Greasy side chains and charges of both signs sit side by side on this protein surface, and a binder has to satisfy both at once. F20, L22, V24, I25 and I39 offer hydrophobic contact, while E18, R21, D36, K37 and E38 put charge among or beside them. A side chain that suits one neighbor can easily offend the next. The target is a poly(3-hydroxyalkanoate) depolymerase from Chitinophaga, possibly just one domain of it, and the binder is an antibody Fv with a heavy and a light chain. None of what follows has been tested at the bench: structures and outcomes alike are computed predictions.

Target sequence: MIRELPVIKCLVFMTTTEIFRLLVINLSEIIPYAGDKEIDRSDMLSPLGADSIGRAILIEKTLEDLHLNVPRPEFHSATNLGELADLFYERYTATHTITVT

Starting binder, heavy then light: VH: EVQLVESGGGVVQPGRSLRLSCAASEFTFSDYQMHWVRQAPGKGLEWVALIFATGKNQYYADSVKGRFTISRDNSKNTLYLQMNSLRAEDTAVYYCARDLEIEGTYKITMDVWGQGTTVTVSS VL: EIVMTQSPAFMSATPGDKVNISCKASQDISSAVNWYQQKPGEAAIFIIQEATNRLPGISPRFSGSGYGTDFTLTINNIESEDAAYYFCLQNLLLPLTFGGGTKVEIK

The predicted pose of the binder on its target:
Amino acid sequence: MIRELPVIKCLVFMTTTEIFRLLVINLSEIIPYAGDKEIDRSDMLSPLGADSIGRAILIEKTLEDLHLNVPRPEFHSATNLGELADLFYERYTATHTITVT
Amino acid sequence: EVQLVESGGGVVQPGRSLRLSCAASEFTFSDYQMHWVRQAPGKGLEWVALIFATGKNQYYADSVKGRFTISRDNSKNTLYLQMNSLRAEDTAVYYCARDLEIEGTYKITMDVWGQGTTVTVSS
Amino acid sequence: EIVMTQSPAFMSATPGDKVNISCKASQDISSAVNWYQQKPGEAAIFIIQEATNRLPGISPRFSGSGYGTDFTLTINNIESEDAAYYFCLQNLLLPLTFGGGTKVEIK
């Protein structure tokens, strides 16, 4: 009798839309008035009230939520929330494509 | 067609626990965030909890924080609500709802709801 | 949290009437309002998305309007099958919050 070898399944990935939603939730907790109006992917953090400290806290909180061990400077190139979400998605999927077989 | 079926409701005394289940069919359950919403007798709807598709992120209404736990088993296409330390004010019909993600926005859209399961907490 | 104030709580209508149901948000929520229909003992049915967008399969007798804080669900040429509870939901911020509901009866 031949038994199938166990297969370690890849984790289900969060989508860029889920990550954008996560970013907005975290931003609203850090800067409550930022969520007082609708937020678009094109919105920049500074006009929403996030200074350099607020941006760092947002990035760190989101790294924790995604269980990512990635240095914060890798997110410096994002100019808006949409680009930030895309960078998180890229690093998230890169980290989770390495699975034990 | 997309279906959500809640179960596990019943009559319990205050301080007891219940676990609700929501069986999902006819869609890829693991792709969707999910909610619990409740409606007390003669009252409006109250959002209870949200869980992300991977199951790793959960959010709760203040009225249930620390007492209720939302969870999911994507291999069984099933959403759960563990309700501990139940109170009379938790008496309600409990609905599960699918969250339809819309690309480009963070806003929540609960597009498909179950028929509900009734929880009664009374001494 | 965002409070949704819905009125009236109850109304009675005659077939053919035009019915308006109001929801008012405690803050500017742009168009972030969804409308639902719920018949007794049944699941809620999603009818209007983002204040104005009627879902596929929903009768064109239903329409939504409003922006900012004041929103209206309108039922034109109301029919006996429209007897139900109607709710608005703000979907801008957690916690999600609902209007108190409007029971519509048809004479």

Residues are numbered straight along each chain, not by an antibody scheme. Each candidate is compared with the running best, which at first is the starting binder.

Is this binder improved by heavy E to P at position 101?

Prediction: It appears so, and P101 is carried forward. In the third heavy CDR loop, E101 hydrogen-bonds to the target's T15 and packs against T17, but its negative charge lies close to the target's E18. P101 gives up the hydrogen bond and packs against T17, E18 and R21. Relief from the like charge is a plausible reason.

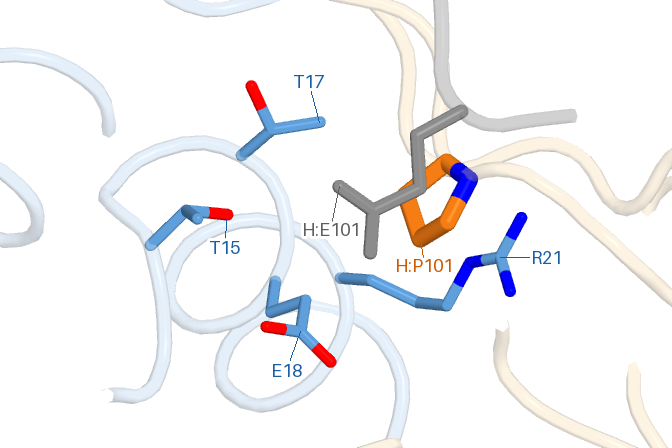
Heavy E101P, with the old side chain in gray, the new one in orange and the target's T15, T17, E18 and R21 in blue. These views use one predicted model apiece and draw its polar contacts as dashes; the description keeps to bonds found in a majority of the models.

Does light S to M at position 30 leave binding unchanged?

Prediction: No, binding goes down, so S30 stays. This residue of the first light CDR loop has only slight contact with the target's E38. M30 reaches more, lying against K37 and E38, while light L92 loses its packing on E38. A greasy side chain among charged ones is probably a poor exchange.

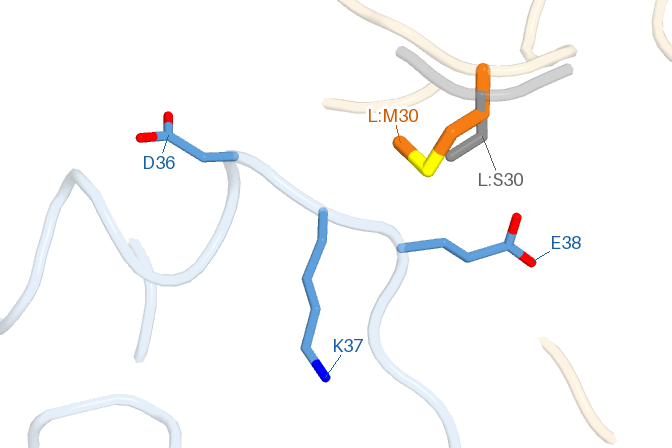
Light S30M beside the target's D36, K37 and E38.

Would heavy T to D at position 54 help or hurt the interaction with the target?

Prediction: Help, and D54 joins the running best. In the second heavy CDR loop, T54 packs against the target's V12 and F13; D54 packs against M14 instead. Putting a charge beside hydrophobic residues would not obviously pay, and the contacts don't explain the gain.

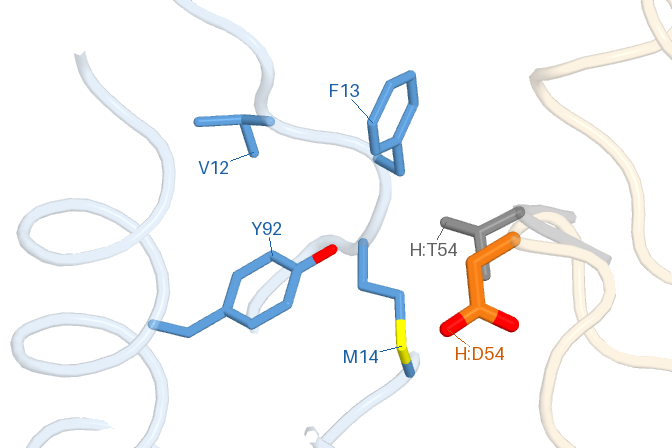
Heavy T54D, drawn with the target's V12, F13, M14 and Y92.

Does light L to I at position 92 impair binding of this binder to the target?

Prediction: No; binding is left intact, without a gain to carry forward. L92, in the third light CDR loop, packs against the target's E38, whereas I92 makes only light contact with G35, K37 and E38. Elsewhere, light Q27 gains a hydrogen bond to D36 and heavy N57 loses one to the backbone of D65. The two side chains are equally greasy and similar in size, which may be why little changes.

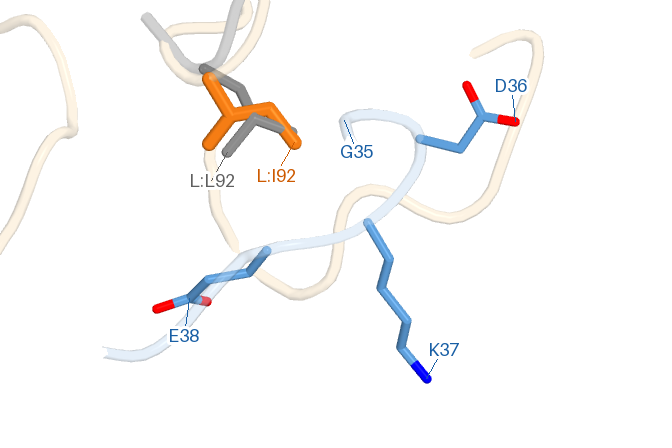
Light L92I near the target's G35, D36, K37 and E38.

Answer with up, down, or flat: how does the heavy F to Y substitution at position 52 affect binding?

Prediction: Down, by a large margin, so F52 stays. In the second heavy CDR loop, F52 packs against the target's M14, E18, R21, L22 and I25. The model gives no trustworthy placement for Y52. The likely problem is the added polar hydroxyl in a largely hydrophobic setting.

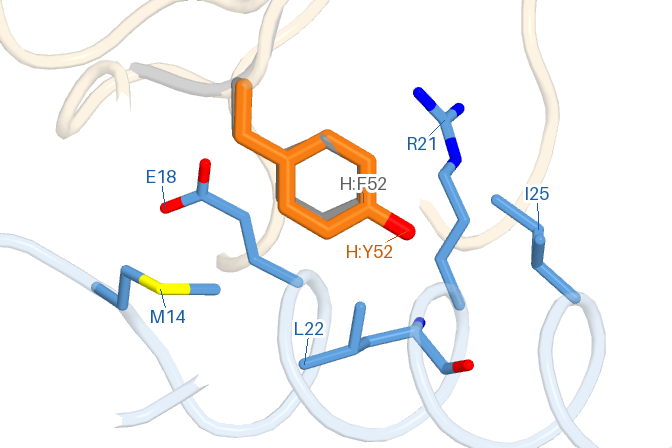
Heavy F52Y, laid onto the earlier design's pose, with the target's M14, E18, R21, L22 and I25.

Say whether heavy Q to E at position 33 raises binding.

Prediction: It doesn't; it lowers it severely, and Q33 is kept. From the first heavy CDR loop, Q33 hydrogen-bonds to both E18 and R21 of the target. E33 has no reliable modelled position. A negative charge could suit R21 but would repel E18, and that repulsion may be what costs.

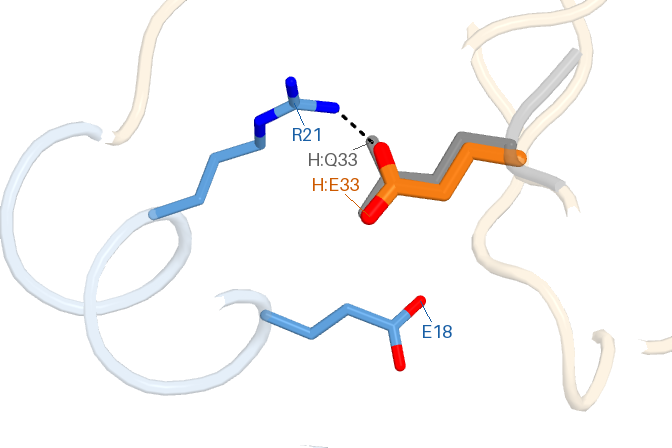
Heavy Q33E facing the target's E18 and R21.

Is this binder improved by heavy Y to F at position 106 together with light S to F at position 30?

Prediction: It appears not; binding worsens greatly, and neither substitution is kept. Y106, in the third heavy CDR loop, packs against the target's F20, R21, V24, E38 and I39, and its side chain hydrogen-bonds to the backbone of I39. Light S30 hydrogen-bonds to E38. Phenylalanine can make neither side-chain bond, a likely cost at both sites, but this pair cannot show which matters more. The variant's pose is uncertain.

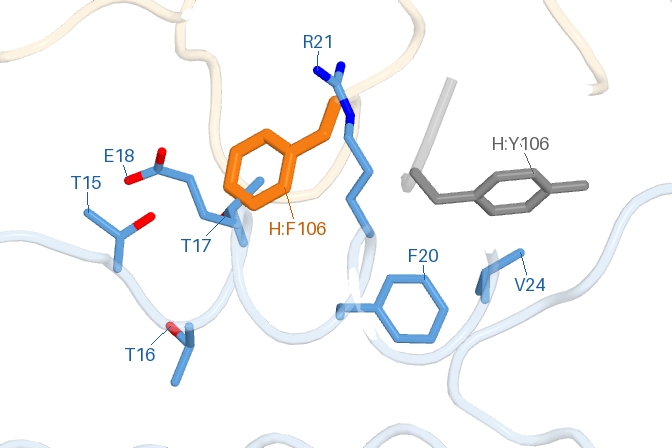
Heavy Y106F, laid onto the earlier design's pose, with the target's T15, T16, T17, E18, F20, R21 and V24.

Does heavy A to K at position 53 leave binding unchanged?

Prediction: No, binding goes down, and far, so A53 is kept. This small residue of the second heavy CDR loop only grazes the target's F13 and E18. A positive charge near E18 sounds attractive, yet no dependable pose emerges for K53, and the known contacts don't explain the failure.

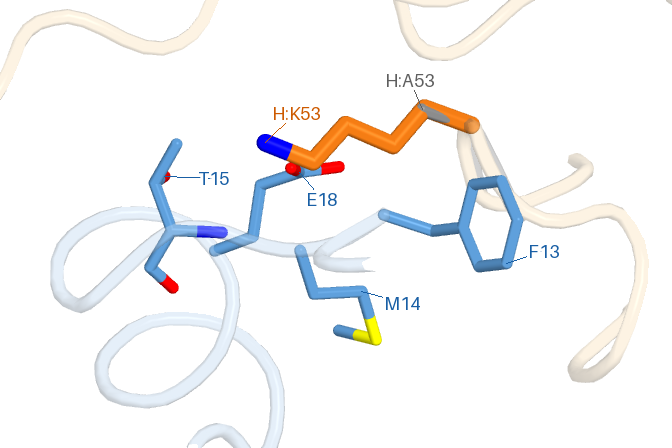
Heavy A53K, laid onto the earlier design's pose, with the target's F13, M14, T15 and E18.

Would heavy Y to D at position 106, light Q to N at position 27 and light L to N at position 92 help or hurt the interaction with the target?

Prediction: Hurt, badly; the running best stands. In it, Y106 packs against F20, R21, V24, E38 and I39, light Q27 hydrogen-bonds to the backbone of D36, and light L92 packs on E38. The modelled variant moves to another patch, where heavy D106 forms a salt bridge with the target's R72, light N92 hydrogen-bonds to the same residue, and light N27 makes only glancing contact with N69. Aspartate cannot replace tyrosine's aromatic packing, a plausible reason for leaving the old site, though three changes at once leave the blame shared.

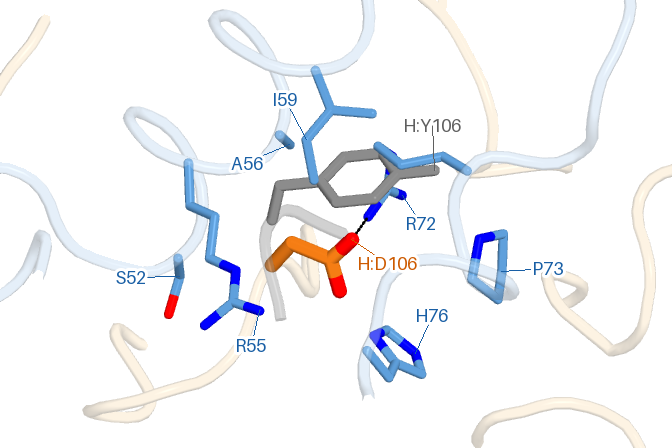
Heavy Y106D, with the old binder laid onto the new pose, near the target's S52, R55, A56, I59, R72, P73 and H76.

Does the trio of heavy A to N at position 53, heavy I to Q at position 102 and light L to R at position 92 impair binding of this binder to the target?

Prediction: Yes, binding is severely impaired, and all three are dropped. Heavy A53 and I102 have only slight contact with the target, at F13 and E18 and at T17 respectively, while light L92 packs against E38. None of the new residues is placed with confidence. The contacts neither explain so large a drop nor divide it among the three.

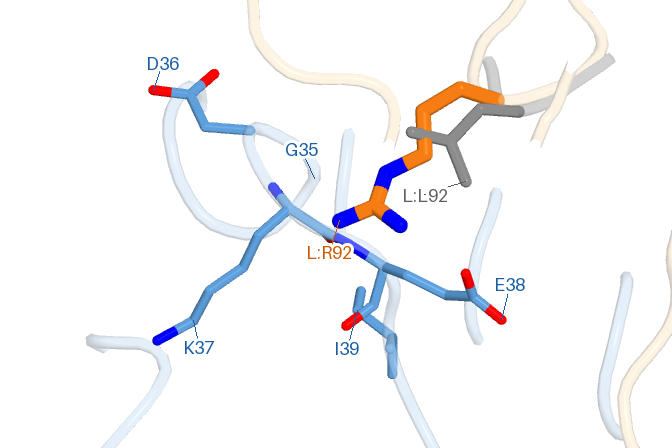
Light L92R, laid onto the earlier design's pose, with the target's G35, D36, K37, E38 and I39.

Answer with up, down, or flat: how does the heavy D to E variant at position 99 affect binding?

Prediction: Down, steeply, so D99 remains. This residue of the third heavy CDR loop forms a salt bridge with the target's R21. Glutamate carries the same charge on a longer side chain, so size rather than charge is the likelier culprit, although E99 has no dependable pose to confirm it.

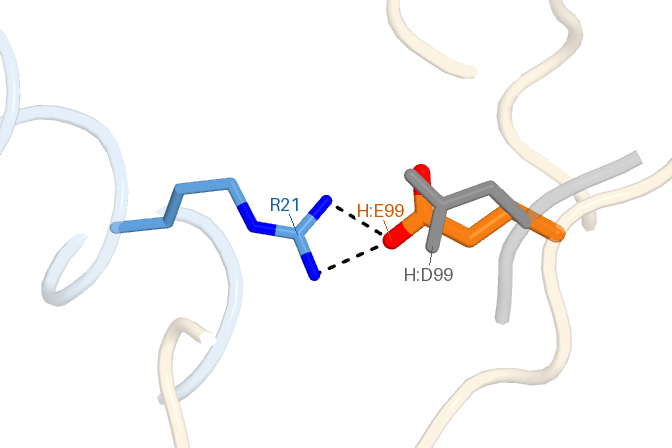
Heavy D99E opposite the target's R21.

Say whether heavy N to L at position 57, T to S at position 105 and I to W at position 108 together raise binding.

Prediction: They do, and all three are carried forward. L57 replaces a hydrogen bond to the backbone of the target's D65 with packing on L22 and D65. W108 keeps contact with R21 and adds I25, while S105 touches T17 and F20 as lightly as T105 did. Heavy Q33 and F52 lose some contacts with E18 and R21. Extra hydrophobic contact may outweigh those losses, but the credit belongs to the set.

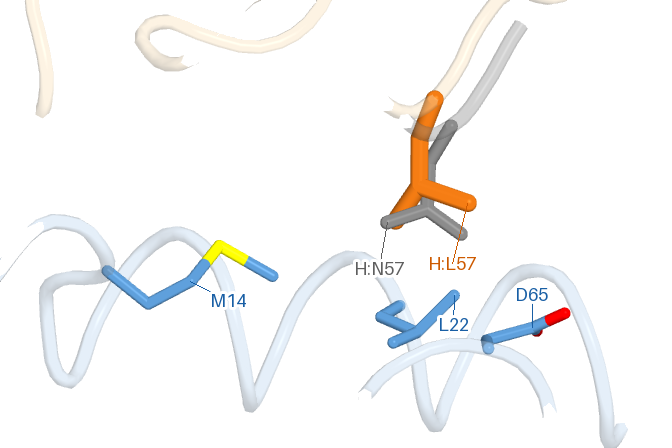
Heavy N57L with the target's M14, L22 and D65.

Is this binder improved by heavy Q to D at position 33, heavy L to N at position 57 and light Q to Y at position 27?

Prediction: It appears not; binding worsens drastically, and the running best is unchanged. Q33 packs on the target's E18 and hydrogen-bonds to R21, L57 packs on L22 and D65, and light Q27 hydrogen-bonds to the backbone of D36. The variant has no reliable pose. A negative D33 beside E18 is one plausible fault, but the three effects cannot be separated.

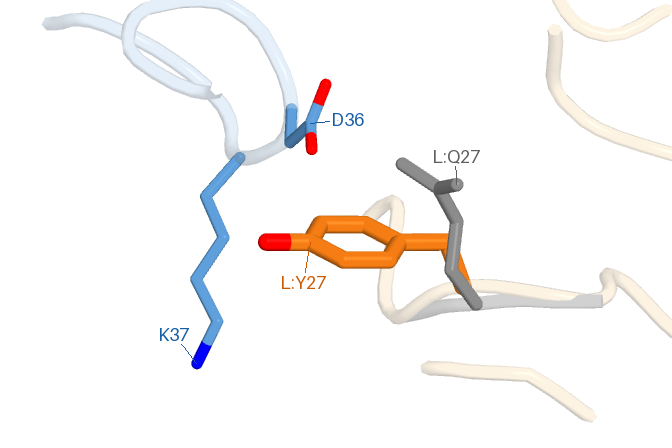
Light Q27Y, laid onto the earlier design's pose, with the target's D36 and K37.

Does pairing heavy Q to K at position 33 with heavy A to H at position 53 leave binding unchanged?

Prediction: No, binding goes down sharply, and both substitutions are discarded. Q33 packs on the target's E18 and hydrogen-bonds to R21, and the backbone of A53 hydrogen-bonds to E18. K33 would bring a positive charge toward R21, a likely source of repulsion. The pose is again unreliable, and the share owed to H53 is unknown.

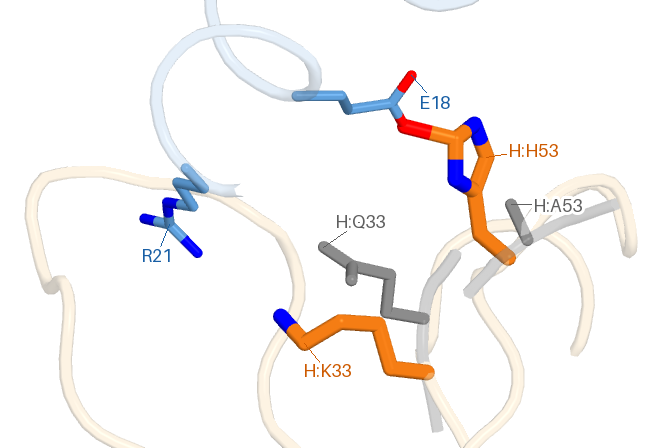
Heavy Q33K and A53H near the target's E18 and R21.

Would light S to E at position 30 help or hurt the interaction with the target?

Prediction: Neither, really, so S30 stays. The serine's hydrogen bond to the target's E38 gives way to a glutamate whose like charge sits close by. Light Q27 gains packing on D36, which may offset some of the cost, though the contacts don't settle why the balance is even.

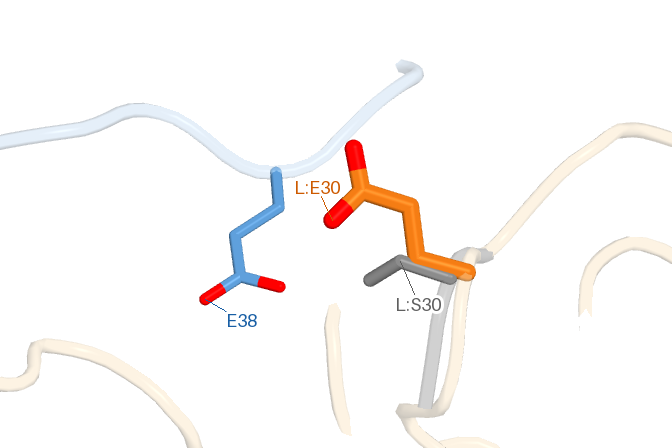
Light S30E and the target's E38.

Does heavy Y to F at position 106, on its own, impair binding of this binder to the target?

Prediction: Yes, binding is impaired, and Y106 stays. F106 still packs on the target's F20, R21, V24 and I39, and its backbone still bonds to R21. Missing are the side chain's hydrogen bond to the backbone of I39 and the contact with E38, along with several light-chain contacts at G35, D36 and E38. The ring is retained, so losing the hydroxyl is the probable cause.

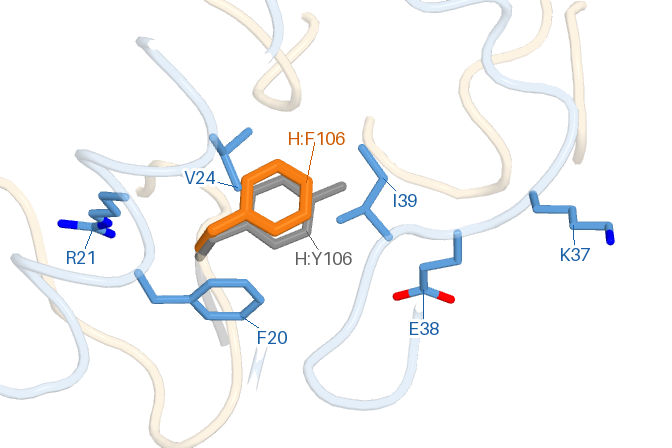
Heavy Y106F among the target's F20, R21, V24, K37, E38 and I39.

Answer with up, down, or flat: how does the variant with heavy A to R at position 53 and light L to I at position 92 affect binding?

Prediction: Up, and both changes enter the running best. A53 offers only a backbone hydrogen bond to the target's E18. R53 keeps that bond, adds a salt bridge with E18, packs on V12, T15 and E18, and hydrogen-bonds to the backbone of F13. Light I92 holds K37 but loses E38. Since L92I alone was predicted neutral in an earlier background, the arginine is the likelier source of the gain, though the pair was not separated here.

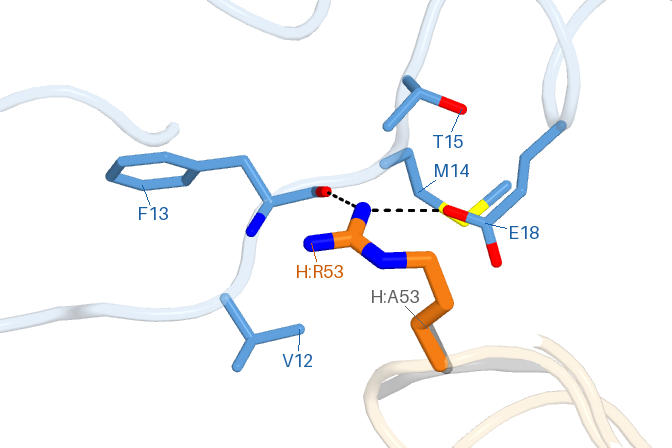
Heavy A53R with the target's V12, F13, M14, T15 and E18.

Say whether heavy W to F at position 108 raises binding.

Prediction: It doesn't; binding is flat, and W108 stays. Both aromatic side chains pack on the target's R21 and I25, which probably explains the tie. Around them, heavy Q33 and F52 regain contacts with R21, while R53 loses its backbone bond to E18 and its packing on T15.

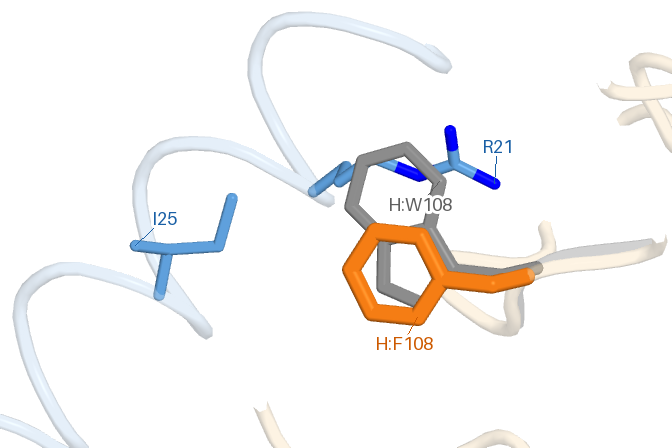
Heavy W108F against the target's R21 and I25.

The overall best is therefore the candidate with heavy R53, D54, L57, P101, S105 and W108 and light I92, predicted to bind far better than the starting design.

Final binder, heavy then light: VH: EVQLVESGGGVVQPGRSLRLSCAASEFTFSDYQMHWVRQAPGKGLEWVALIFRDGKLQYYADSVKGRFTISRDNSKNTLYLQMNSLRAEDTAVYYCARDLPIEGSYKWTMDVWGQGTTVTVSS VL: EIVMTQSPAFMSATPGDKVNISCKASQDISSAVNWYQQKPGEAAIFIIQEATNRLPGISPRFSGSGYGTDFTLTINNIESEDAAYYFCLQNILLPLTFGGGTKVEIK

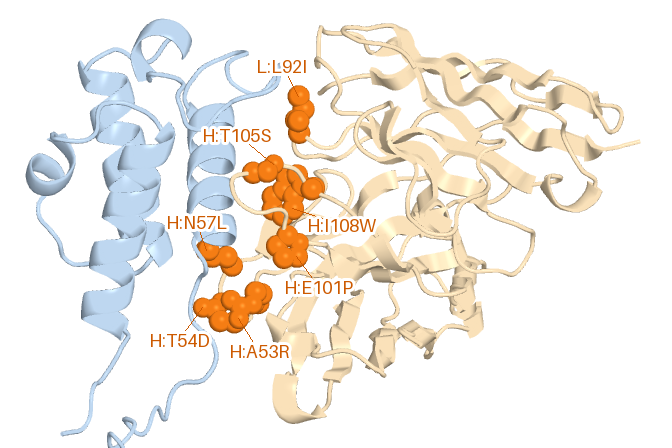
The whole final complex, with the target in pale blue, the binder in pale orange and the side chains that differ from the start as orange spheres.

What does this target want from a binder? The predictions favor a heavy chain that carries most of the interface. Position 106 needs a tyrosine: its ring covers F20, V24 and I39, and its hydroxyl appears to earn its place. Position 52 favors phenylalanine over tyrosine near M14, L22 and I25. Position 108 accepts either tryptophan or phenylalanine against R21 and I25, and leucine at 57 may add useful grease near L22, though it was only tested in company.

Charge needs more care. Position 99 favors aspartate, not the longer glutamate, opposite R21. Position 33 sits between E18 and R21 and favors neutral, polar glutamine; every charged replacement fared far worse, two of them alongside other changes. At 101, proline is favored over a glutamate close to E18. Position 53 is a caution: arginine looks good in its pair, yet lysine alone does badly in an earlier background, so positive charge by itself is no guarantee. Aspartate at 54 is favored for reasons the contacts leave open.

The light chain plays a supporting part around D36, K37 and E38. Position 30 favors small, polar serine, tolerates glutamate and does poorly with methionine; phenylalanine there was tried only alongside another change. Position 92 accepts leucine or isoleucine, while its polar and charged replacements appeared only in failed combinations. Above all, the predictions warn against placing like charges beside E18 or R21, or giving up the aromatic anchor at 106.